# Side-chain variants of a nanobody against a DUF1905 protein

The target is a DUF1905 domain-containing protein from Alphaproteobacteria.

Target sequence: MRYEFESELWMWKSPDAPASWRFVTLPKDVSQAIRTLTPLRNGFGSLRVSATVGKTTWKTSLFPSKEQGAFLLPMKADVRKKEKLSDGDMVKVAVELDF

Starting nanobody, numbered sequentially along the chain: QVQLVESGGALVQPGGSLRLSCAASGFIFNIFIMRWYRQAPGKEREWVAAIVFFGGVTTYEDSVKGRFTISRDDARNTVYLQMNSLKPEDTAVYYCAALDPDDVTPDLTEDAYKHWGQGTQVTVSS

Backbone model:
């Protein structure tokens, strides 16, 4: 199953931790379709995916967010660099579940 | 650039409790997941417990569920492993390992973790 969508690249930054992470949030309808069709795995509720942005494809995991009611895709630094992405950009993304 | 330091390993009697700490030090970095592994003499290293720093989701290997609890200090890059009802089978060197978001893989296997501690010895013996 392959899902294509456009979503904003955003940064999560904890006021109490040194970490900052970048994500793209899967639309709620895409997230619901994925949840219905695919049992969650890997103990975290995370799900194996192959992600594509522009010309870059990489294998990673989606992570559920109770707060957003959706899956989050971690946006790796090297992908952001290769595809020249900045926080706030609208990003066209494809995710593929069976690989 | 990241240094992980485990502490709290000791000799305890069966049924006892220990708390291990894994402190991250060195340069500023993004920790996404921290995981405890253990290796008993003559055995392969096995995962024990893990925590995703975003959202605080935890997971456990079946043999430690209900006995071990992984947690973190929200104000720092430190993770704890509370070990209760210890058994001789829990005797091992315990390692912590850290993964940043650039290293997330589909199965989050041992090979994804680039930063490892030196280990702390836990011995459960009569």
């Amino acid at each position: 199953m392959r899902y294509e969508f456009e979503s904003e690249l955003w940064m999560w930054k904890s006021p109490d931790a040194p970490a900052s992470w970048r994500f793209v949030t899967l639309p709620k309808d895409v997230s619901q379709a994925i949840r219905t069709l695919t049992p969650l795995r890997n103990g975290f509720g995370s799900l194996r995916v192959s992600a594509t942005v522009g010309k870059t494809t990489w294998k990673t995991s989606l992570f559920p967010s109770k707060e957003q009611g959706a899956f989050l895709l971690p946006m790796k630094a090297d992908v952001r660099k290769k595809e020249k992405l900045s926080d706030g950009d609208m990003v066209k993304v494809a995710v593929e579940l069976d690989f | 650039q990241v240094q992980l330091v485990e502490s709290g390993g000791a000799l305890v009697q069966p049924g006892g409790s220990l708390r291990l700490s894994c402190a991250a030090s060195g340069f500023i970095f993004n920790i996404f997941i921290m995981r405890w592994y253990r290796q008993a003499p003559g055995k392969e290293r096995e995962w024990v417990a893990a925590i995703v720093f975003f959202g605080g989701v935890t997971t456990y290997e079946d043999s430690v569920k209900g006995r071990f609890t992984i947690s973190r200090d929200d104000a720092r890059n430190t993770v704890y492993l509370q070990m209760n009802s210890l058994k001789p089978e829990d005797t091992a060197v315990y390692y912590c390992a850290a993964l940043d978001p650039d290293d997330v893989t589909p199965d989050l296997t041992e090979d994804a973790y680039k930063h490892w501690g030196q280990g702390t010895q836990v011995t459960v013996s009569s």

All structures and binding outcomes here are computed rather than measured.

## V to W at position 52

This variant's affinity probably sinks far below that of the starting design, the current lead. In CDR2, V52 rests against target F44. With tryptophan, no reliable binding pose emerges, suggesting that the indole is too bulky for the site.

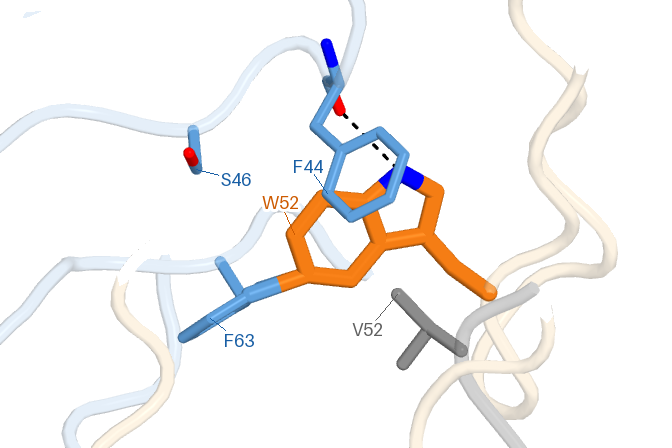
V to W at position 52, with the old side chain gray, the new one orange, and target F44, S46 and F63 blue. The close-ups each come from a single predicted structure, whose polar contacts are dashed; only those that persist from model to model count as bonds in the text.

## F to W at position 54

Here is what this mutation does: it sharply lowers predicted affinity. F54, in CDR2, sits among target W12, W21, F23 and L72. The variant cannot be placed with confidence, perhaps because this hydrophobic pocket cannot take a larger ring.

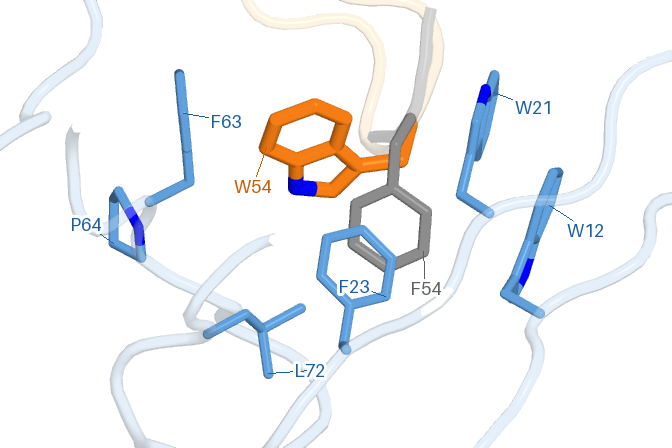
F to W at position 54, laid onto the earlier pose, with target W12, W21, F23 and L72.

## V to K at position 57

The predicted effect on binding is strongly detrimental. V57, in CDR2, only grazes target F44, and the lysine variant has no dependable pose. A charge may be costly beside that nonpolar ring.

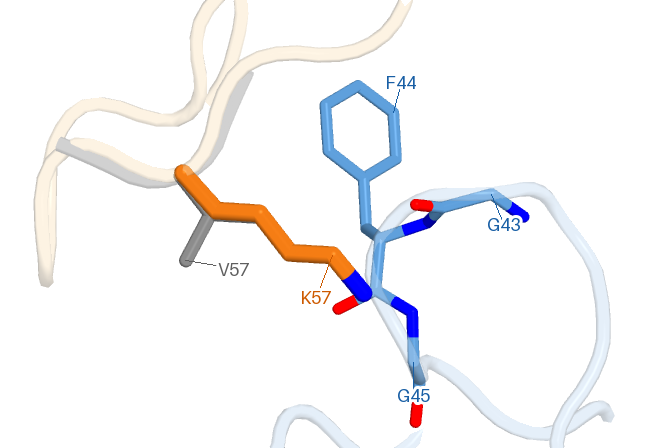
V to K at position 57, laid onto the earlier pose, with target G43, F44 and G45.

## R to Y at position 35

With tyrosine in place, modelled binding is far weaker than for the current lead. R35, in CDR1, hardly reaches target F44, and the variant's placement is uncertain. So faint a contact does not explain the loss.

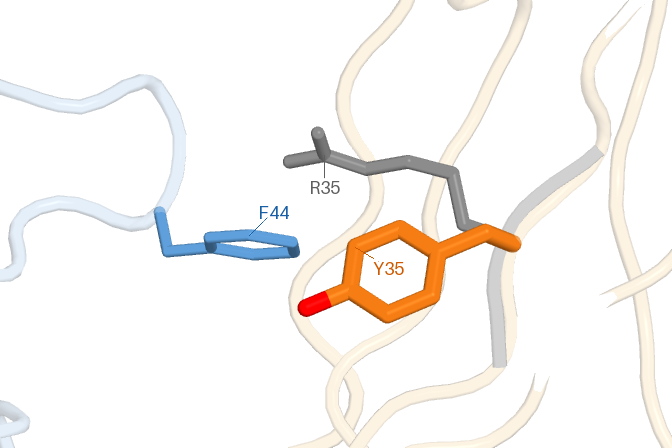
R to Y at position 35, laid onto the earlier pose, with target F44.

## N to I at position 30

When isoleucine enters this CDR1 position, predicted affinity falls steeply. N30 brushes target A19, S20 and W21, while the variant finds no convincing pose. That loop may prefer a neighbor able to form hydrogen bonds.

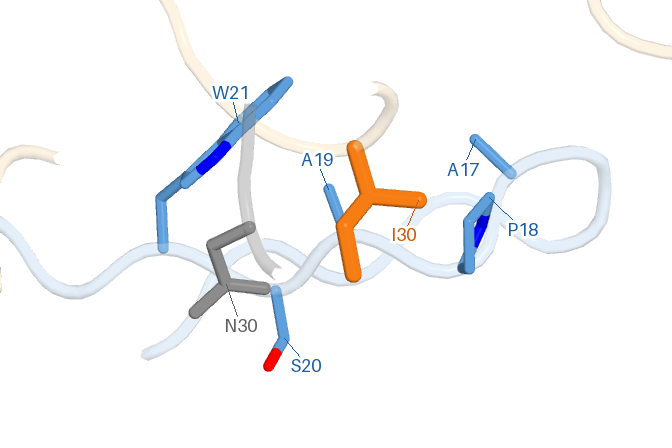
N to I at position 30, laid onto the earlier pose, with target A19, S20 and W21.

## V to I at position 57

This variant's affinity probably drops below the current lead's. Isoleucine adds just one carbon to a residue at the edge of target F44, yet the pose becomes uncertain. The loss is milder than with lysine, hinting that both shape and charge matter.

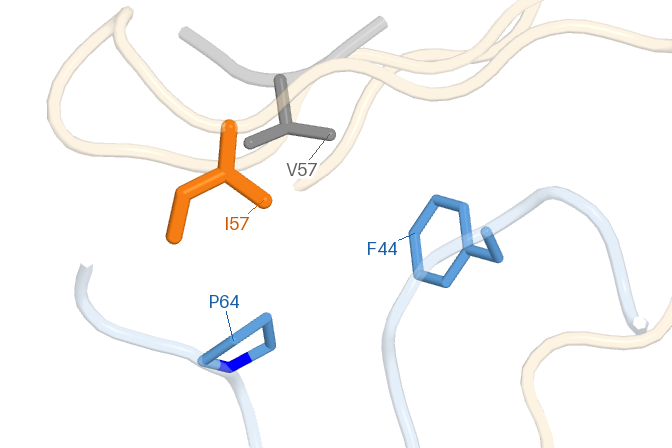
V to I at position 57, with target F44 and P64.

## V to L at position 52

Here is what leucine does: it greatly raises predicted affinity. Valine meets only target F44, whereas leucine also reaches target F63. It seems long enough to bridge the two rings without the bulk of tryptophan. This variant becomes the current lead.

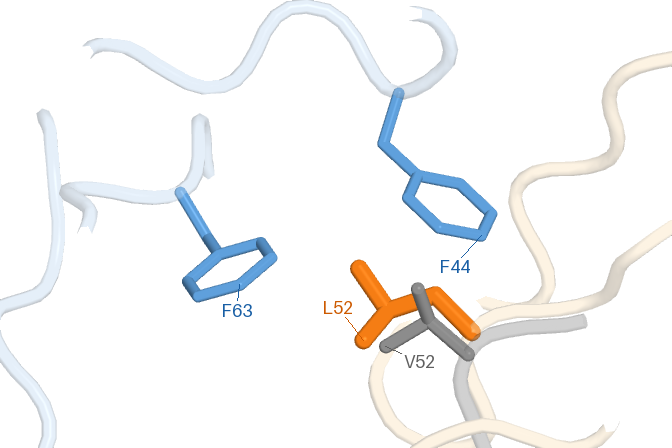
V to L at position 52, with target F44 and F63.

## V to M at position 104

The computed effect of this CDR3 mutation is strongly unfavorable. Both side chains lie against target F63, but binder T105 loses its backbone hydrogen bond to target S61, and binder F54 parts from target W21. Framework D74 also approaches the like charge of target D16. The longer chain may push the interface out of register.

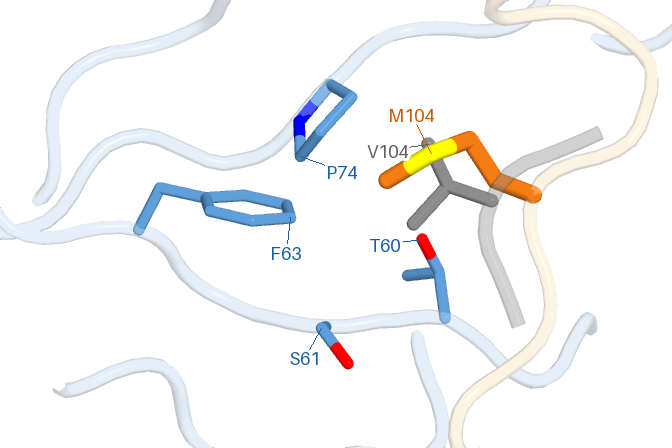
V to M at position 104, with target T60, S61, F63 and P74.

## F to M at position 32 and V to M at position 57

With both methionines in place, predicted binding is much weaker than for the current lead. In CDR1, M32 keeps target W21 and F63 but loses F23. Binder M57 retains target F44 and adds P64, while binder P106 leaves target F99. Removing a ring from an aromatic cluster is a plausible cost, though neither mutation is isolated.

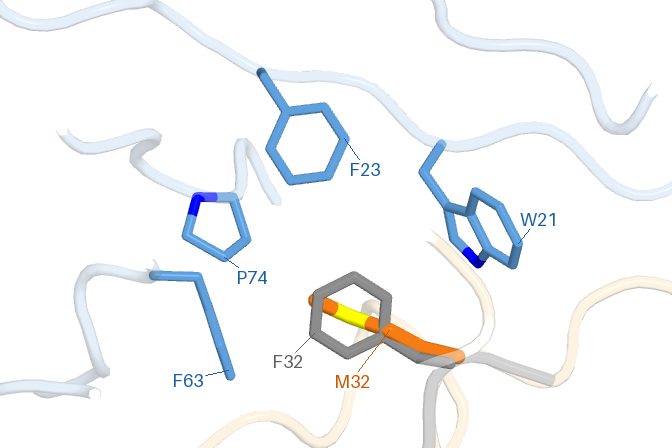
F to M at position 32, with target W21, F23, F63 and P74.

## V to K at position 57 and D to Y at position 107

When these mutations enter together, expected affinity falls sharply and no trustworthy pose remains. They replace a nonpolar contact with target F44 and a CDR3 salt bridge to target R48. Lysine alone is already damaging in the starting design, so tyrosine's share is unknown.

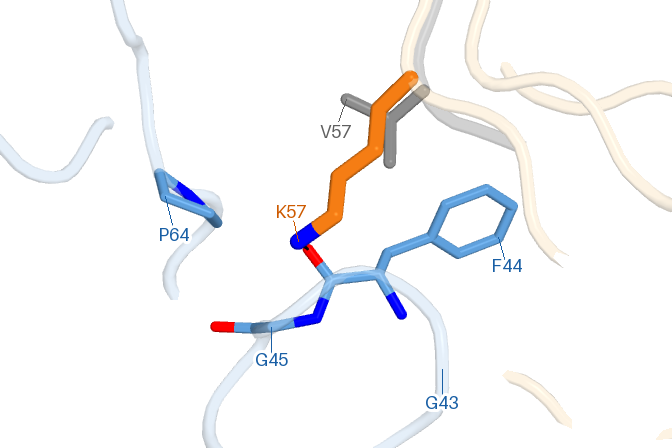
V to K at position 57, with target G43, F44, G45 and P64.

## F to A at position 54

This variant's affinity probably ends far below the current lead's. Phenylalanine touches target W12, W21, F23, S65 and L72, of which alanine keeps only W12. Binder D102 also stops resting against target A77. A methyl group apparently leaves the pocket underfilled.

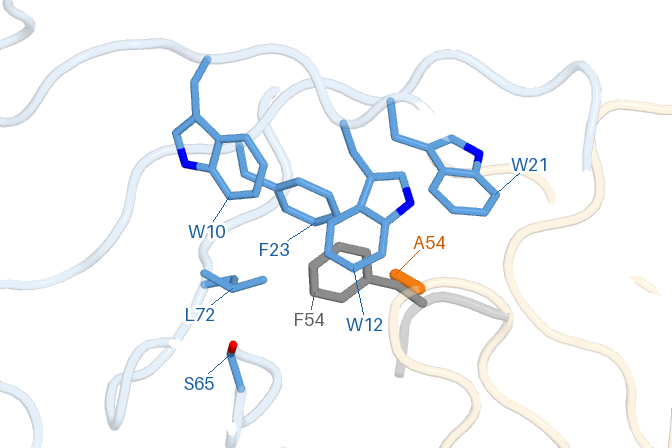
F to A at position 54, with target W12, W21, F23, S65 and L72.

## P to F at position 101

Here is what this CDR3 mutation does: it raises modelled affinity substantially. Proline contacts only target W21, while phenylalanine spreads across W21, R22, F23 and P74. Binder F29 also gains target P18. The added burial seems to outweigh the packing lost between binder I33 and target F63, and between binder D102 and target A77. F101 joins L52 in the current lead.

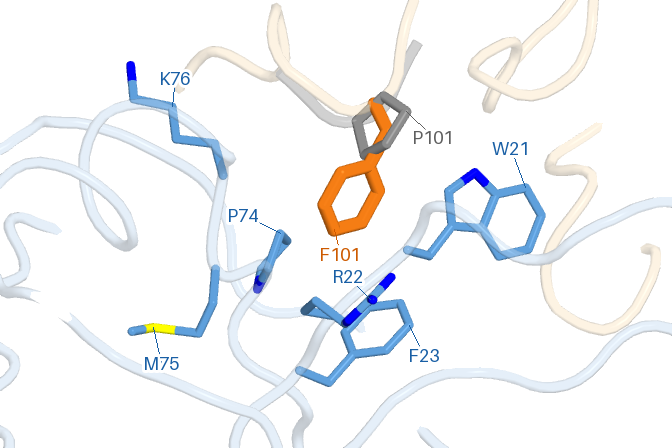
P to F at position 101, with target W21, R22, F23 and P74.

## P to S at position 106

The predicted effect on binding is roughly neutral. In CDR3, serine preserves proline's packing against target R48, K59 and T60 but not F99, and the backbone hydrogen bond switches from target S61 to R48. Binder D107 loses its salt bridge to that arginine. These changes may balance out, and the current lead keeps proline.

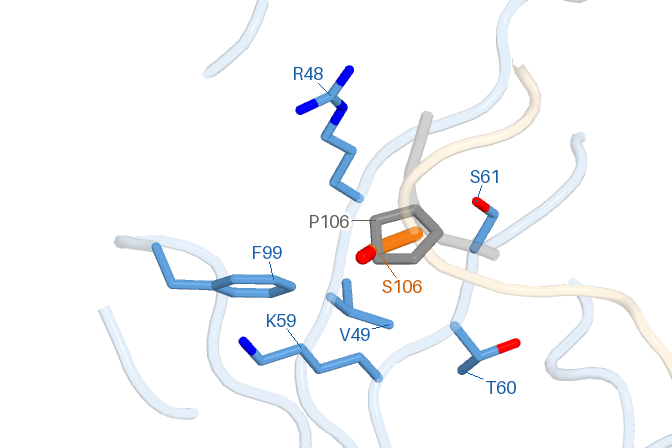
P to S at position 106, with target R48, K59, T60, S61 and F99.

## F to L at position 54 and V to S at position 57

With this pair in place, computed binding is far weaker than for the current lead. There, F54 contacts target W12, F23, S65 and L72, and V57 leans on target F44. The variant's pose is unresolved. Serine may cover F44 poorly, but the two effects cannot be separated here.

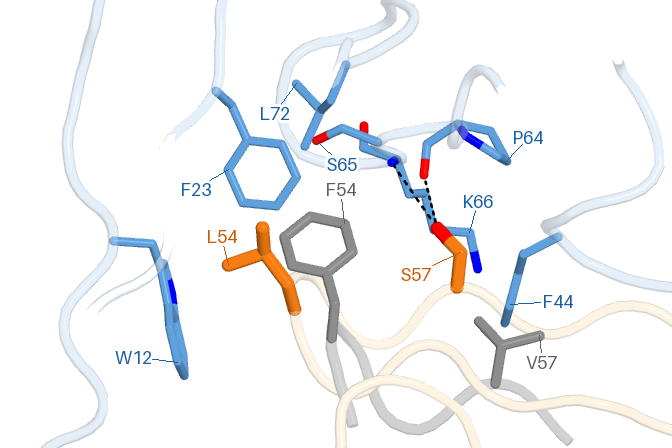
F to L at position 54 and V to S at position 57, with target W12, F23, F44 and L72.

## T to P at position 58

When proline enters this CDR2 position, predicted affinity plunges. T58 only skims target G43, and the variant has no reliable placement. Proline removes a backbone NH and restricts the chain, so the damage may lie in the binder's own conformation.

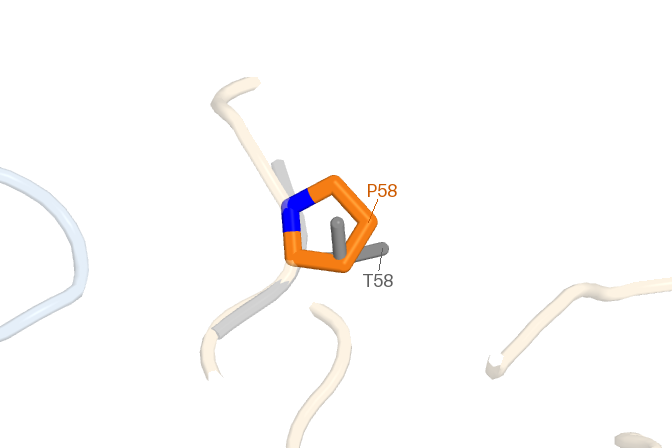
T to P at position 58, laid onto the earlier pose, with no target residue near enough to draw.

## F to L at position 54 and Y to F at position 113

This variant's affinity probably rises above the current lead's. Leucine keeps target W12, F23 and L72 and trades S65 for W21. Position 113, in CDR3, makes no lasting target contact with either ring. The backbones of binder F29 and I31 gain hydrogen bonds to target S20 and W21, respectively.

Neither mutation can take sole credit, and both are carried forward. Leucine's fit here does suggest that serine at 57 is the liability in the earlier pair.

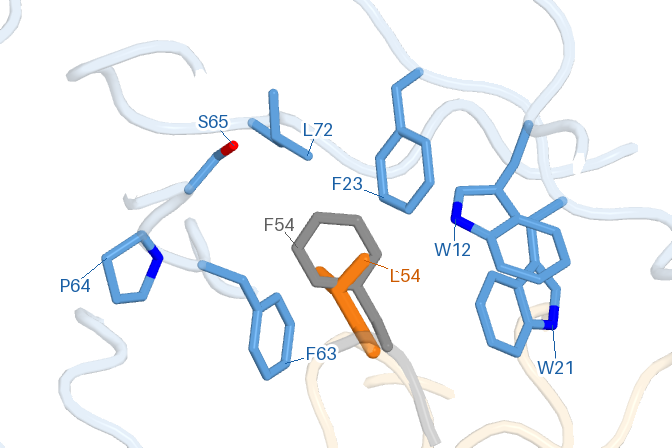
F to L at position 54, with target W12, W21, F23 and L72.

## A to D at position 50 and D to S at position 102

Here is what this pair does: it lowers predicted affinity. In CDR2, D50 keeps alanine's contact with target F44 and hydrogen bonds to its backbone, as binder R35 now does too. In CDR3, S102 loses aspartate's hydrogen bond to the target A77 backbone and scarcely meets target K76.

Binder F29 and I33 gain packing, but binder F29, N30 and I31 lose their hydrogen bonds to target S20 and W21. Those losses, or the cost of burying a charge, may outweigh the gains. Neither mutation is isolated, and neither is kept.

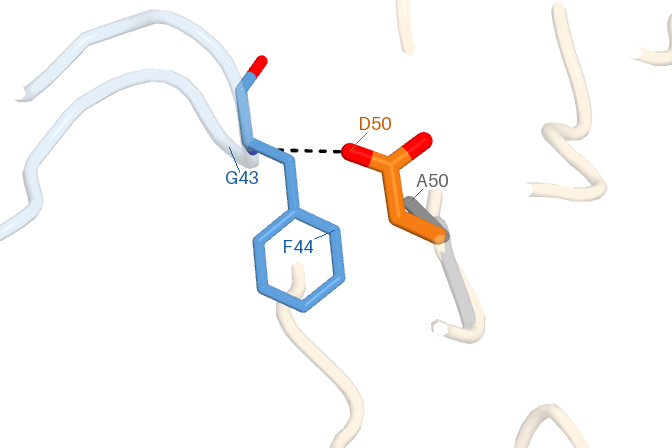
A to D at position 50, with the old binder laid onto the new pose beside target G43 and F44.

## The final design and what the target favors

The best design carries V to L at position 52, F to L at position 54, P to F at position 101 and Y to F at position 113. It is predicted to bind far better than the start, with a confidently modelled interface.

Final sequence: QVQLVESGGALVQPGGSLRLSCAASGFIFNIFIMRWYRQAPGKEREWVAAILFLGGVTTYEDSVKGRFTISRDDARNTVYLQMNSLKPEDTAVYYCAALDFDDVTPDLTEDAFKHWGQGTQVTVSS

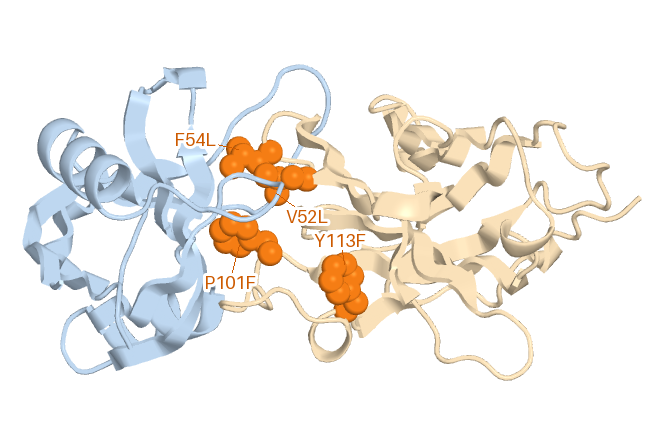
The final complex, with the target pale blue, the binder pale orange and the side chains that differ from the start as orange spheres.

The predictions favor well-sized hydrophobic side chains over two aromatic patches. At target F44 and F63, they favor leucine at binder position 52, supported by I33, A50 and valines at 57 and 104. Around target W21 and F23, they favor phenylalanine at binder position 101, probably also at 32, and leucine or phenylalanine at 54.

Polar contacts frame this core. Binder residues 29 to 31 hydrogen bond to target S20 and W21, binder D102 to target A77, and the backbone of binder T105 and P106 to target S61. Binder D107 pairs with target R48, though the variant with serine at 106 gives up that bridge at little predicted cost.

The predictions disfavor tryptophan at binder positions 52 and 54, alanine at 54, methionine at 104, and every tested variant that replaces V57. They also favor keeping binder N30, R35 and T58, showing that a residue with little target contact is not necessarily free to change.